The nanobody covered a mostly helical surface of the HigA family addiction module antidote protein from Dyella telluris, where exposed hydrophobic side chains lay among polar and charged ones. All structures and binding effects described here were computed, not measured.

Target sequence: MMLLSIHPQLRIDDDVPLRAPATVLQLDHMIPEALTVAQLARRSGIPAWHLHRLLTGQPLYAEEAFRLAAALHTSPLYWLMLQARHDLEKFRRESMPGGLGVHST

Starting nanobody: QVQLVESGGGLVQAGGSLRLSCAASGFTSPLSYEAWYRQAPGKEREWVAAILIRTGITRYADSVKGRFTISRDNAKNTVYLQMNSLKPEDTAVYYCNVQVITSKYGSEHYWGQGTQVTVSA

Modelled complex:
Amino acid sequence: MMLLSIHPQLRIDDDVPLRAPATVLQLDHMIPEALTVAQLARRSGIPAWHLHRLLTGQPLYAEEAFRLAAALHTSPLYWLMLQARHDLEKFRRESMPGGLGVHST
Amino acid sequence: QVQLVESGGGLVQAGGSLRLSCAASGFTSPLSYEAWYRQAPGKEREWVAAILIRTGITRYADSVKGRFTISRDNAKNTVYLQMNSLKPEDTAVYYCNVQVITSKYGSEHYWGQGTQVTVSA
């Protein structure tokens, strides 16, 4: 059985921090503004229970991306790209024995 | 009884160091993150640093990057803020803040009482 190898052009750029969407939501947006889940729920229209799921690592999709973008002054594509980059890195890490860690800073 | 106890504040000369501690006790649910904020007299509270408890990932405000380090001692349930190369503009009351996940659908936020840091020129 051949091991999967990732083409170099599909690798995550080392100059851009790679973080899970939940990590970005908490560290880059909610914590700097001292924004609670209840406050973000009111601002975004995403129910608090759904935000809790997102913060525990559930995937986010277009509807959440649009609502977060409006509430946090980003583009919707920003959130979707974070999710996509996270999924690609997770696959790369899990498919390569002794693989590299996720870059974060 | 849920408690956050900050300590380690004080008076220090510019260029000096202090280590703040935030000891959490009485929590029956896991902590999600710990963060430090500060407020100088007459100014709005500003965020300083944060650590995600499960992953250990940290982030810092630009004004303190390279000078401050946040870390956690999981055995003591205590988070530290090591403050090096202190400047007079770092003078403030420093507050720790934690988020607790109370259920899959809920969370609570707790604030400490604050510890004074004063940096003299």

Residues are numbered sequentially along each chain. At the start, binder Y33, W47 and A50 gathered around target I31, while the binder's CDR2 loop lay against target T23, Q26, L27 and D28. Its CDR3 loop reached target T36, W49 and H52. Each mutant carried replacements in the binder and was compared with the baseline, the best design up to that point.

## Mutant 1: L52K, G106E and S107H

Together, L52K, G106E and S107H were predicted to be strongly affinity-reducing. In CDR2, L52 had rested against target T23, Q26 and L27, while the backbones of CDR3 residues 106 and 107 had hydrogen-bonded to target H52. The mutant could not be placed reliably, and no single replacement could be blamed.

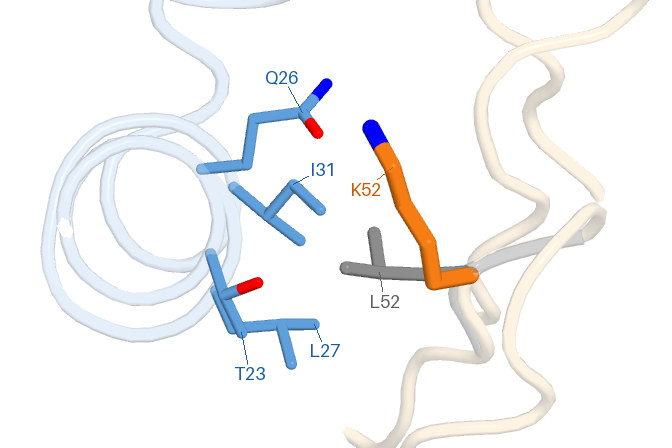
L52K is overlaid on the baseline pose, with the old side chain gray, the new one orange and target T23, Q26, L27 and I31 blue. The close-ups each come from a single predicted structure, whose polar contacts are dashed; the description keeps to bonds found in a majority of the models.

## Mutant 2: I101L

The modelled grip of the I101L mutant tightened, and it became the baseline. Isoleucine at this CDR3 position had made no consistent contact, whereas leucine reached target L55, and binder S107 settled against target V37. This hydrophobic packing apparently outweighed the loss of binder Y105's contact with target W49 and of the backbone hydrogen bonds from binder Y105 and G106 to target H52.

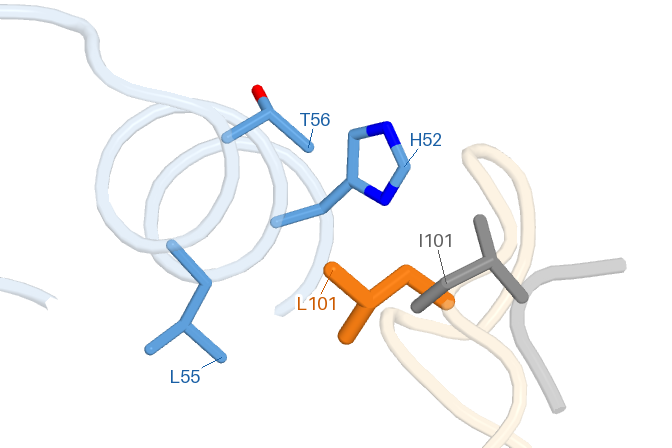
I101L is shown with target H52, L55 and T56.

## Mutant 3: G106L

With G106L, the binder's predicted hold loosened sharply. The CDR3 glycine had only grazed target V37, A48 and H52, yet leucine left no dependable binding pose. The loop may have needed glycine's small size or backbone freedom.

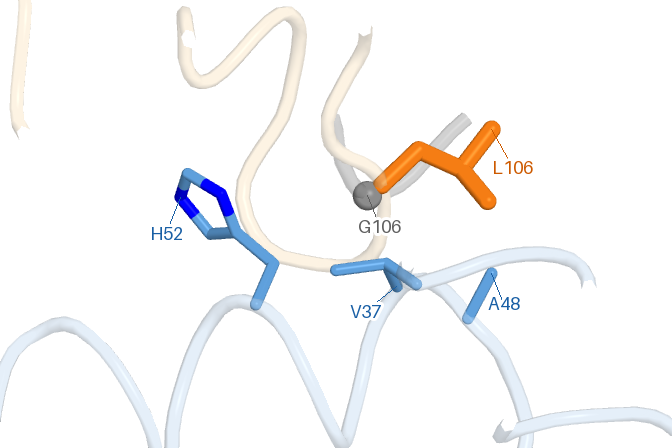
G106L is overlaid on the baseline pose near target V37, A48 and H52.

## Mutant 4: Y33I

With Y33I in place, computed binding fell steeply. The CDR1 tyrosine had packed against target I31. Isoleucine kept that contact and added target Q26 and L27, but binder A50 lost target I31, binder L52 lost target Q26, and binder R59 lost its hydrogen bond to the target L27 backbone. The branched side chain seemed to unsettle its neighbours.

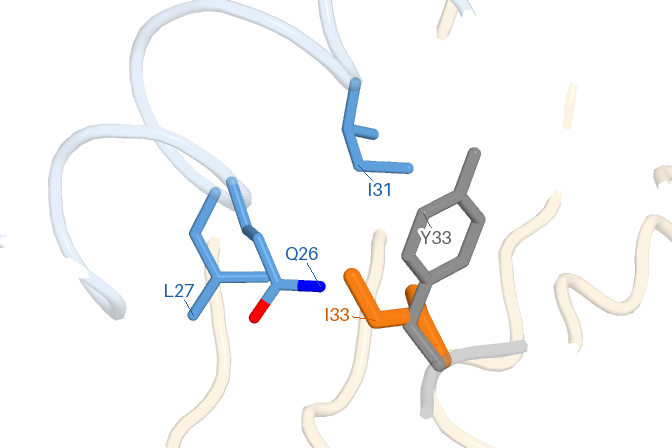
Y33I is shown with target Q26, L27 and I31.

## Mutant 5: I57S

I57S was predicted to be affinity-neutral and was not kept. The CDR2 isoleucine had lain against target T23 and L27, which serine scarcely reached, suggesting that hydrophobic bulk here contributed little.

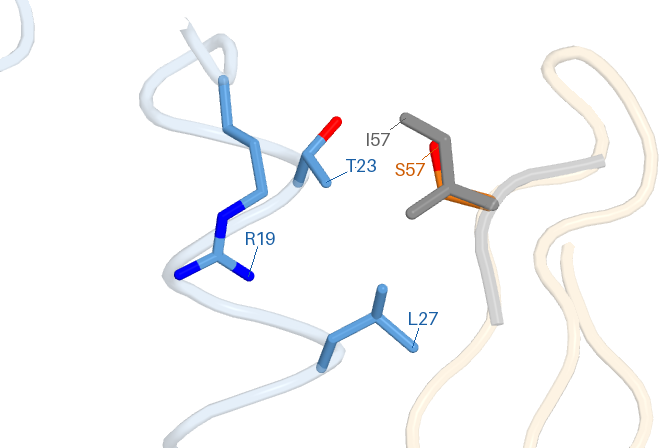
I57S is shown with target R19, T23 and L27.

## Mutant 6: Y33K, G106A and S107V

The modelled grip of the mutant carrying Y33K, G106A and S107V loosened greatly. Binder Y33 had packed against target I31, G106 had skimmed the target, and S107 had touched target V37 and hydrogen-bonded to its backbone. No reliable pose emerged, and the individual effects could not be separated.

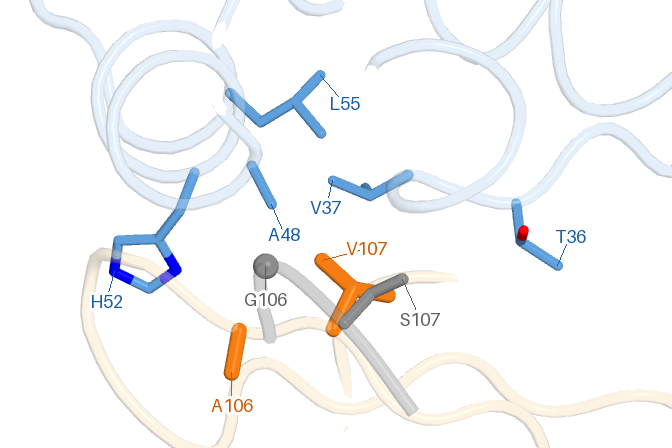
S107V and G106A are overlaid on the baseline pose near target T36, V37, A48 and H52.

## Mutant 7: R59L

With R59L, the predicted hold on the target became far looser. The CDR2 arginine had packed against target L27 and D28, hydrogen-bonding to the backbone of the former and forming a salt bridge with the latter. Leucine could supply neither polar interaction, which may explain why it gave no trustworthy pose.

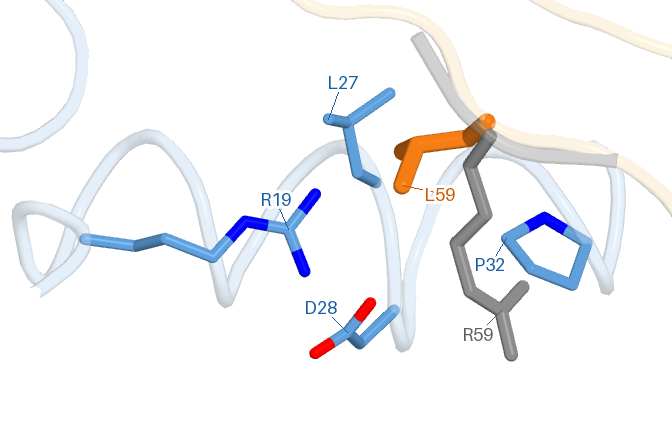
R59L is overlaid on the baseline pose near target R19, L27, D28 and P32.

## Mutant 8: Y33N

With Y33N in place, predicted binding dropped sharply. Asparagine still touched target I31 and added a hydrogen bond to target Q26, but binder Q99 lost its own bond to that residue. Taken with Y33I, this suggested that neither a smaller polar group nor an aliphatic one could stand in for tyrosine's ring.

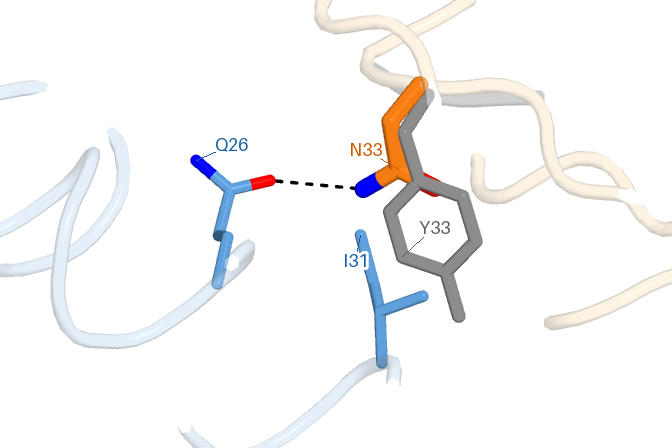
Y33N is shown with target Q26 and I31.

## Mutant 9: H109T

H109T was computed to be affinity-neutral, so the baseline stood. Threonine gave up most of the CDR3 histidine's packing against target T36. Binder Y105 regained target W49 and the binder G106 backbone again bonded to target H52, possibly in compensation.

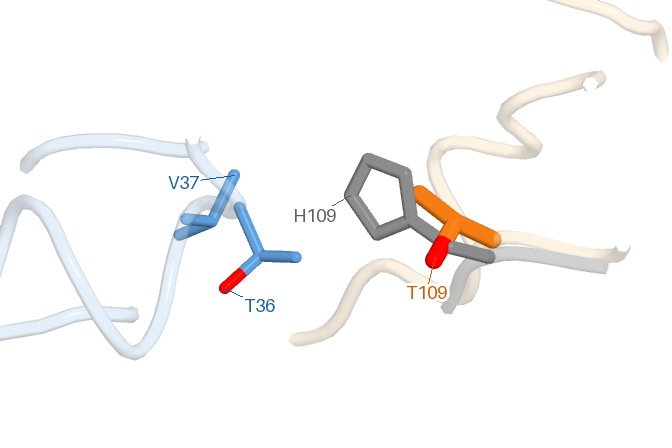
H109T is shown with target T36 and V37.

## Mutant 10: S107D

The predicted grip of the S107D mutant tightened, and the replacement joined I101L in the baseline. Aspartate preserved serine's packing against target V37 and hydrogen bond to its backbone, and also reached target T36. A carboxylate is a good acceptor for backbone amides, which may have outweighed binder R59 losing its hydrogen bond to target L27 and its packing against target D28.

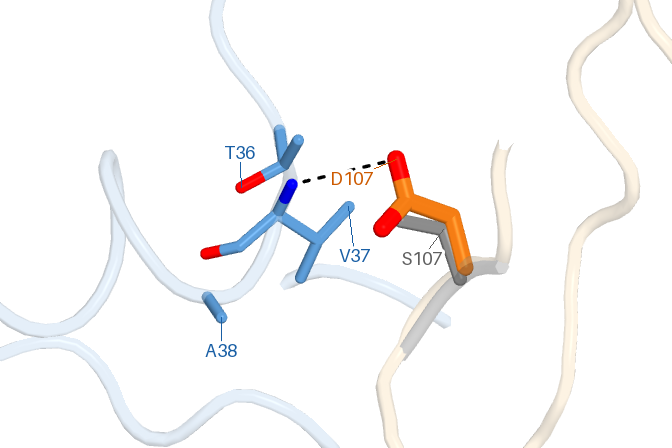
S107D is shown with target T36, V37 and A38.

## Mutant 11: S103Q

With S103Q, the modelled hold was essentially unchanged, and serine was retained. This CDR3 residue had only brushed target W49 and H52. The longer glutamine packed against that histidine, to no evident benefit.

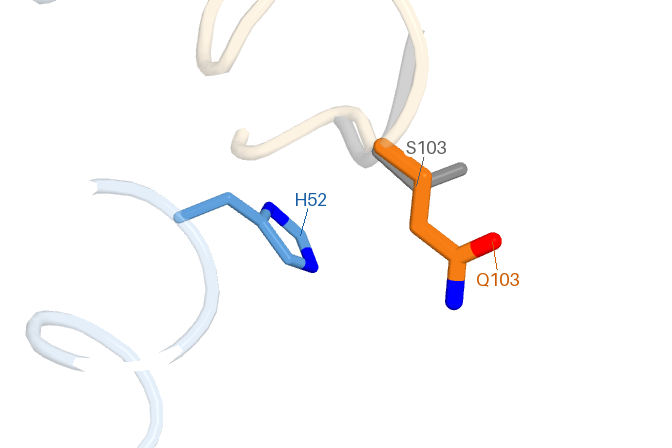
S103Q is shown with target H52.

## Mutant 12: S103T

With S103T in place, computed binding stayed about level, and the baseline stood. Like serine, threonine made only glancing contact with target W49 and H52, so its extra methyl group appeared to add little.

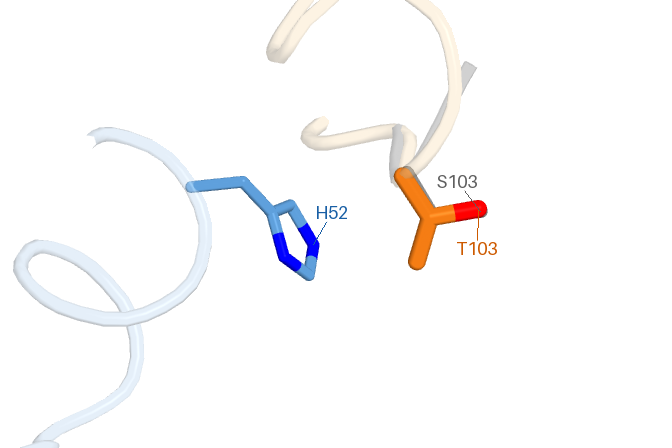
S103T is shown with target H52.

## Mutant 13: L52S

L52S was predicted to be affinity-reducing. Leucine had covered target T23, Q26 and L27, whereas serine only skimmed L27. The small polar side chain probably left this helical face poorly buried.

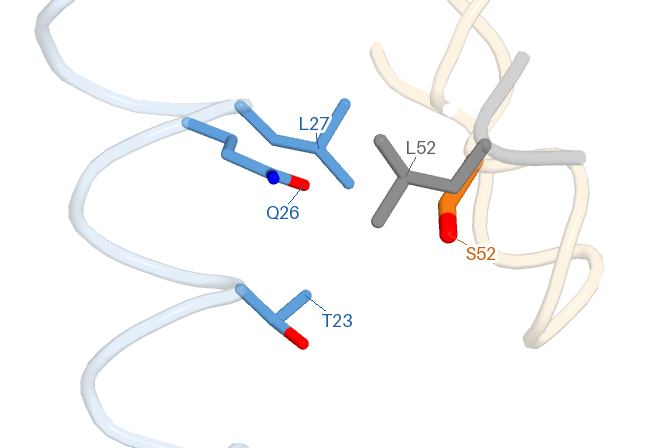
L52S is shown with target T23, Q26 and L27.

## Mutant 14: D107P

The computed grip of the D107P mutant loosened severely. Proline packed against target V37 and H52, but lacked aspartate's contact with target T36 and hydrogen bond to the V37 backbone. The missing bond, perhaps with a stiffer loop, was a plausible cause, although binder R59 recovered its packing against target D28.

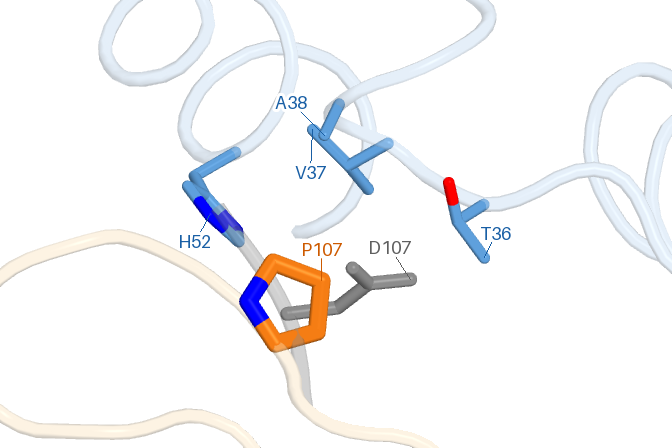
D107P is shown with target T36, V37, A38 and H52.

## Mutant 15: D107F

With D107F, the binder's predicted hold loosened. Phenylalanine lay against target V37, H52 and L55, but gave up target T36 and the bond to the V37 backbone. Binder Y105 regained target W49, while binder L101 lost target L55, suggesting that the ring competed with an existing contact.

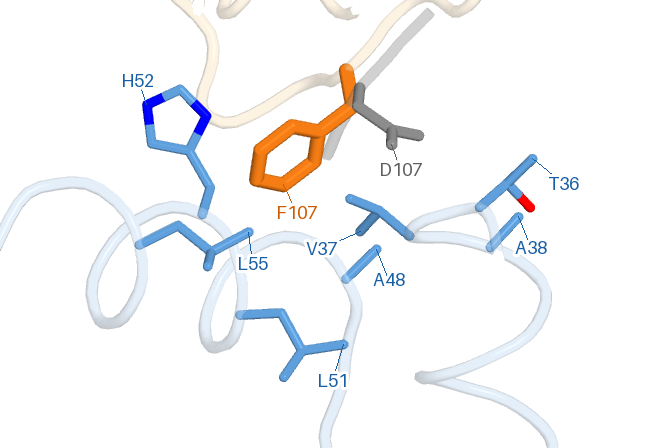
D107F is shown with target T36, V37, H52 and L55.

## Mutant 16: L52I, I57D and T102I

With L52I, I57D and T102I in place, predicted binding rose, and all three entered the baseline. Binder I52 kept target Q26 and L27 but released T23. Binder D57 exchanged packing against target L27 for target T23 and R19, forming a salt bridge with the arginine. In CDR3, I102 hardly touched target H52, like the threonine before it.

Nearby, the binder T58 backbone hydrogen-bonded to target R19, binder R59 recovered its bond to the target L27 backbone, and binder Y33 reached target Q26. Charge pairing was a plausible explanation, but none of the replacements was tested alone.

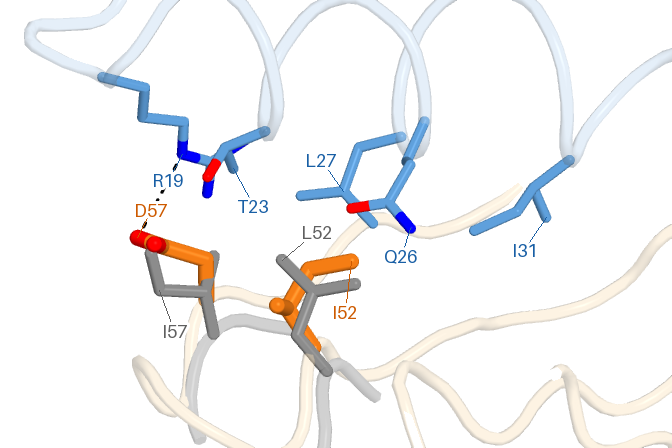
L52I and I57D are shown with target R19, T23, Q26 and L27.

## Mutant 17: D107R

D107R was predicted to be strongly affinity-reducing. Aspartate had fitted against target T36 and V37 and bonded to the V37 backbone, whereas the arginine mutant could not be positioned with confidence. A long, positive side chain probably suited poorly a site that had accommodated small hydrogen-bond acceptors.

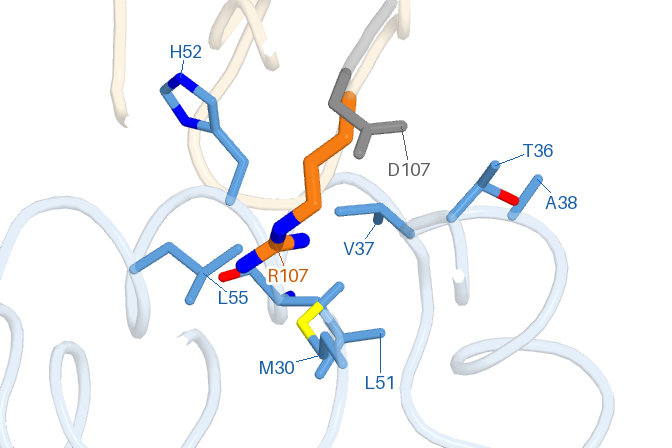
D107R is overlaid on the baseline pose near target T36, V37, A38 and H52.

## The resulting design

The best design was mutant 16, carrying L52I, I57D, I101L, T102I and S107D. Its predicted binding was far better than that of the starting nanobody, and its interface was modelled with confidence.

Final sequence: QVQLVESGGGLVQAGGSLRLSCAASGFTSPLSYEAWYRQAPGKEREWVAAIIIRTGDTRYADSVKGRFTISRDNAKNTVYLQMNSLKPEDTAVYYCNVQVLISKYGDEHYWGQGTQVTVSA

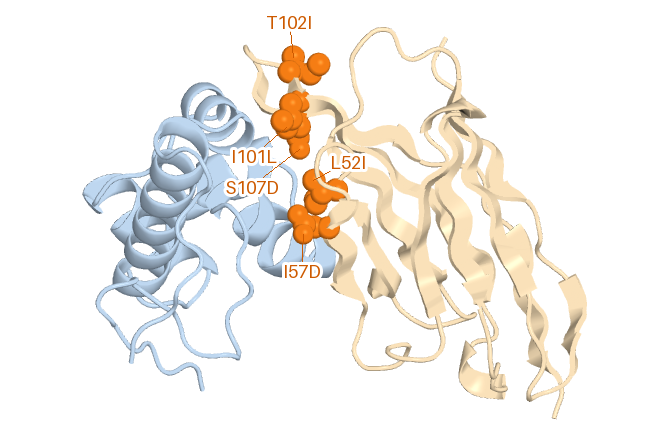
The whole final complex is shown with the target pale blue, the binder pale orange and the side chains that differ from the start as orange spheres.

The predictions favored a binder that enclosed target I31 with Y33, W47 and A50, while binder Y37 hydrogen-bonded to the I31 backbone and binder S32 and Q99 to target Q26. Of these positions only 33 was varied, and tyrosine was preferred. In CDR2, they favored leucine or isoleucine at 52 and arginine at 59 opposite target D28. Aspartate at 57, facing target R19, belonged to a favorable combination.

In CDR3, the predictions favored leucine at 101 against target L55, glycine at 106, and a small hydrogen-bonding residue at 107, preferably aspartate, beside the target V37 backbone. Binder positions 103 and 109 tolerated the polar replacements tried. The changes to avoid were removing Y33 or R59, shrinking residue 52 to serine, adding bulk at 106, and placing proline or a large side chain at 107, even where that brought new packing.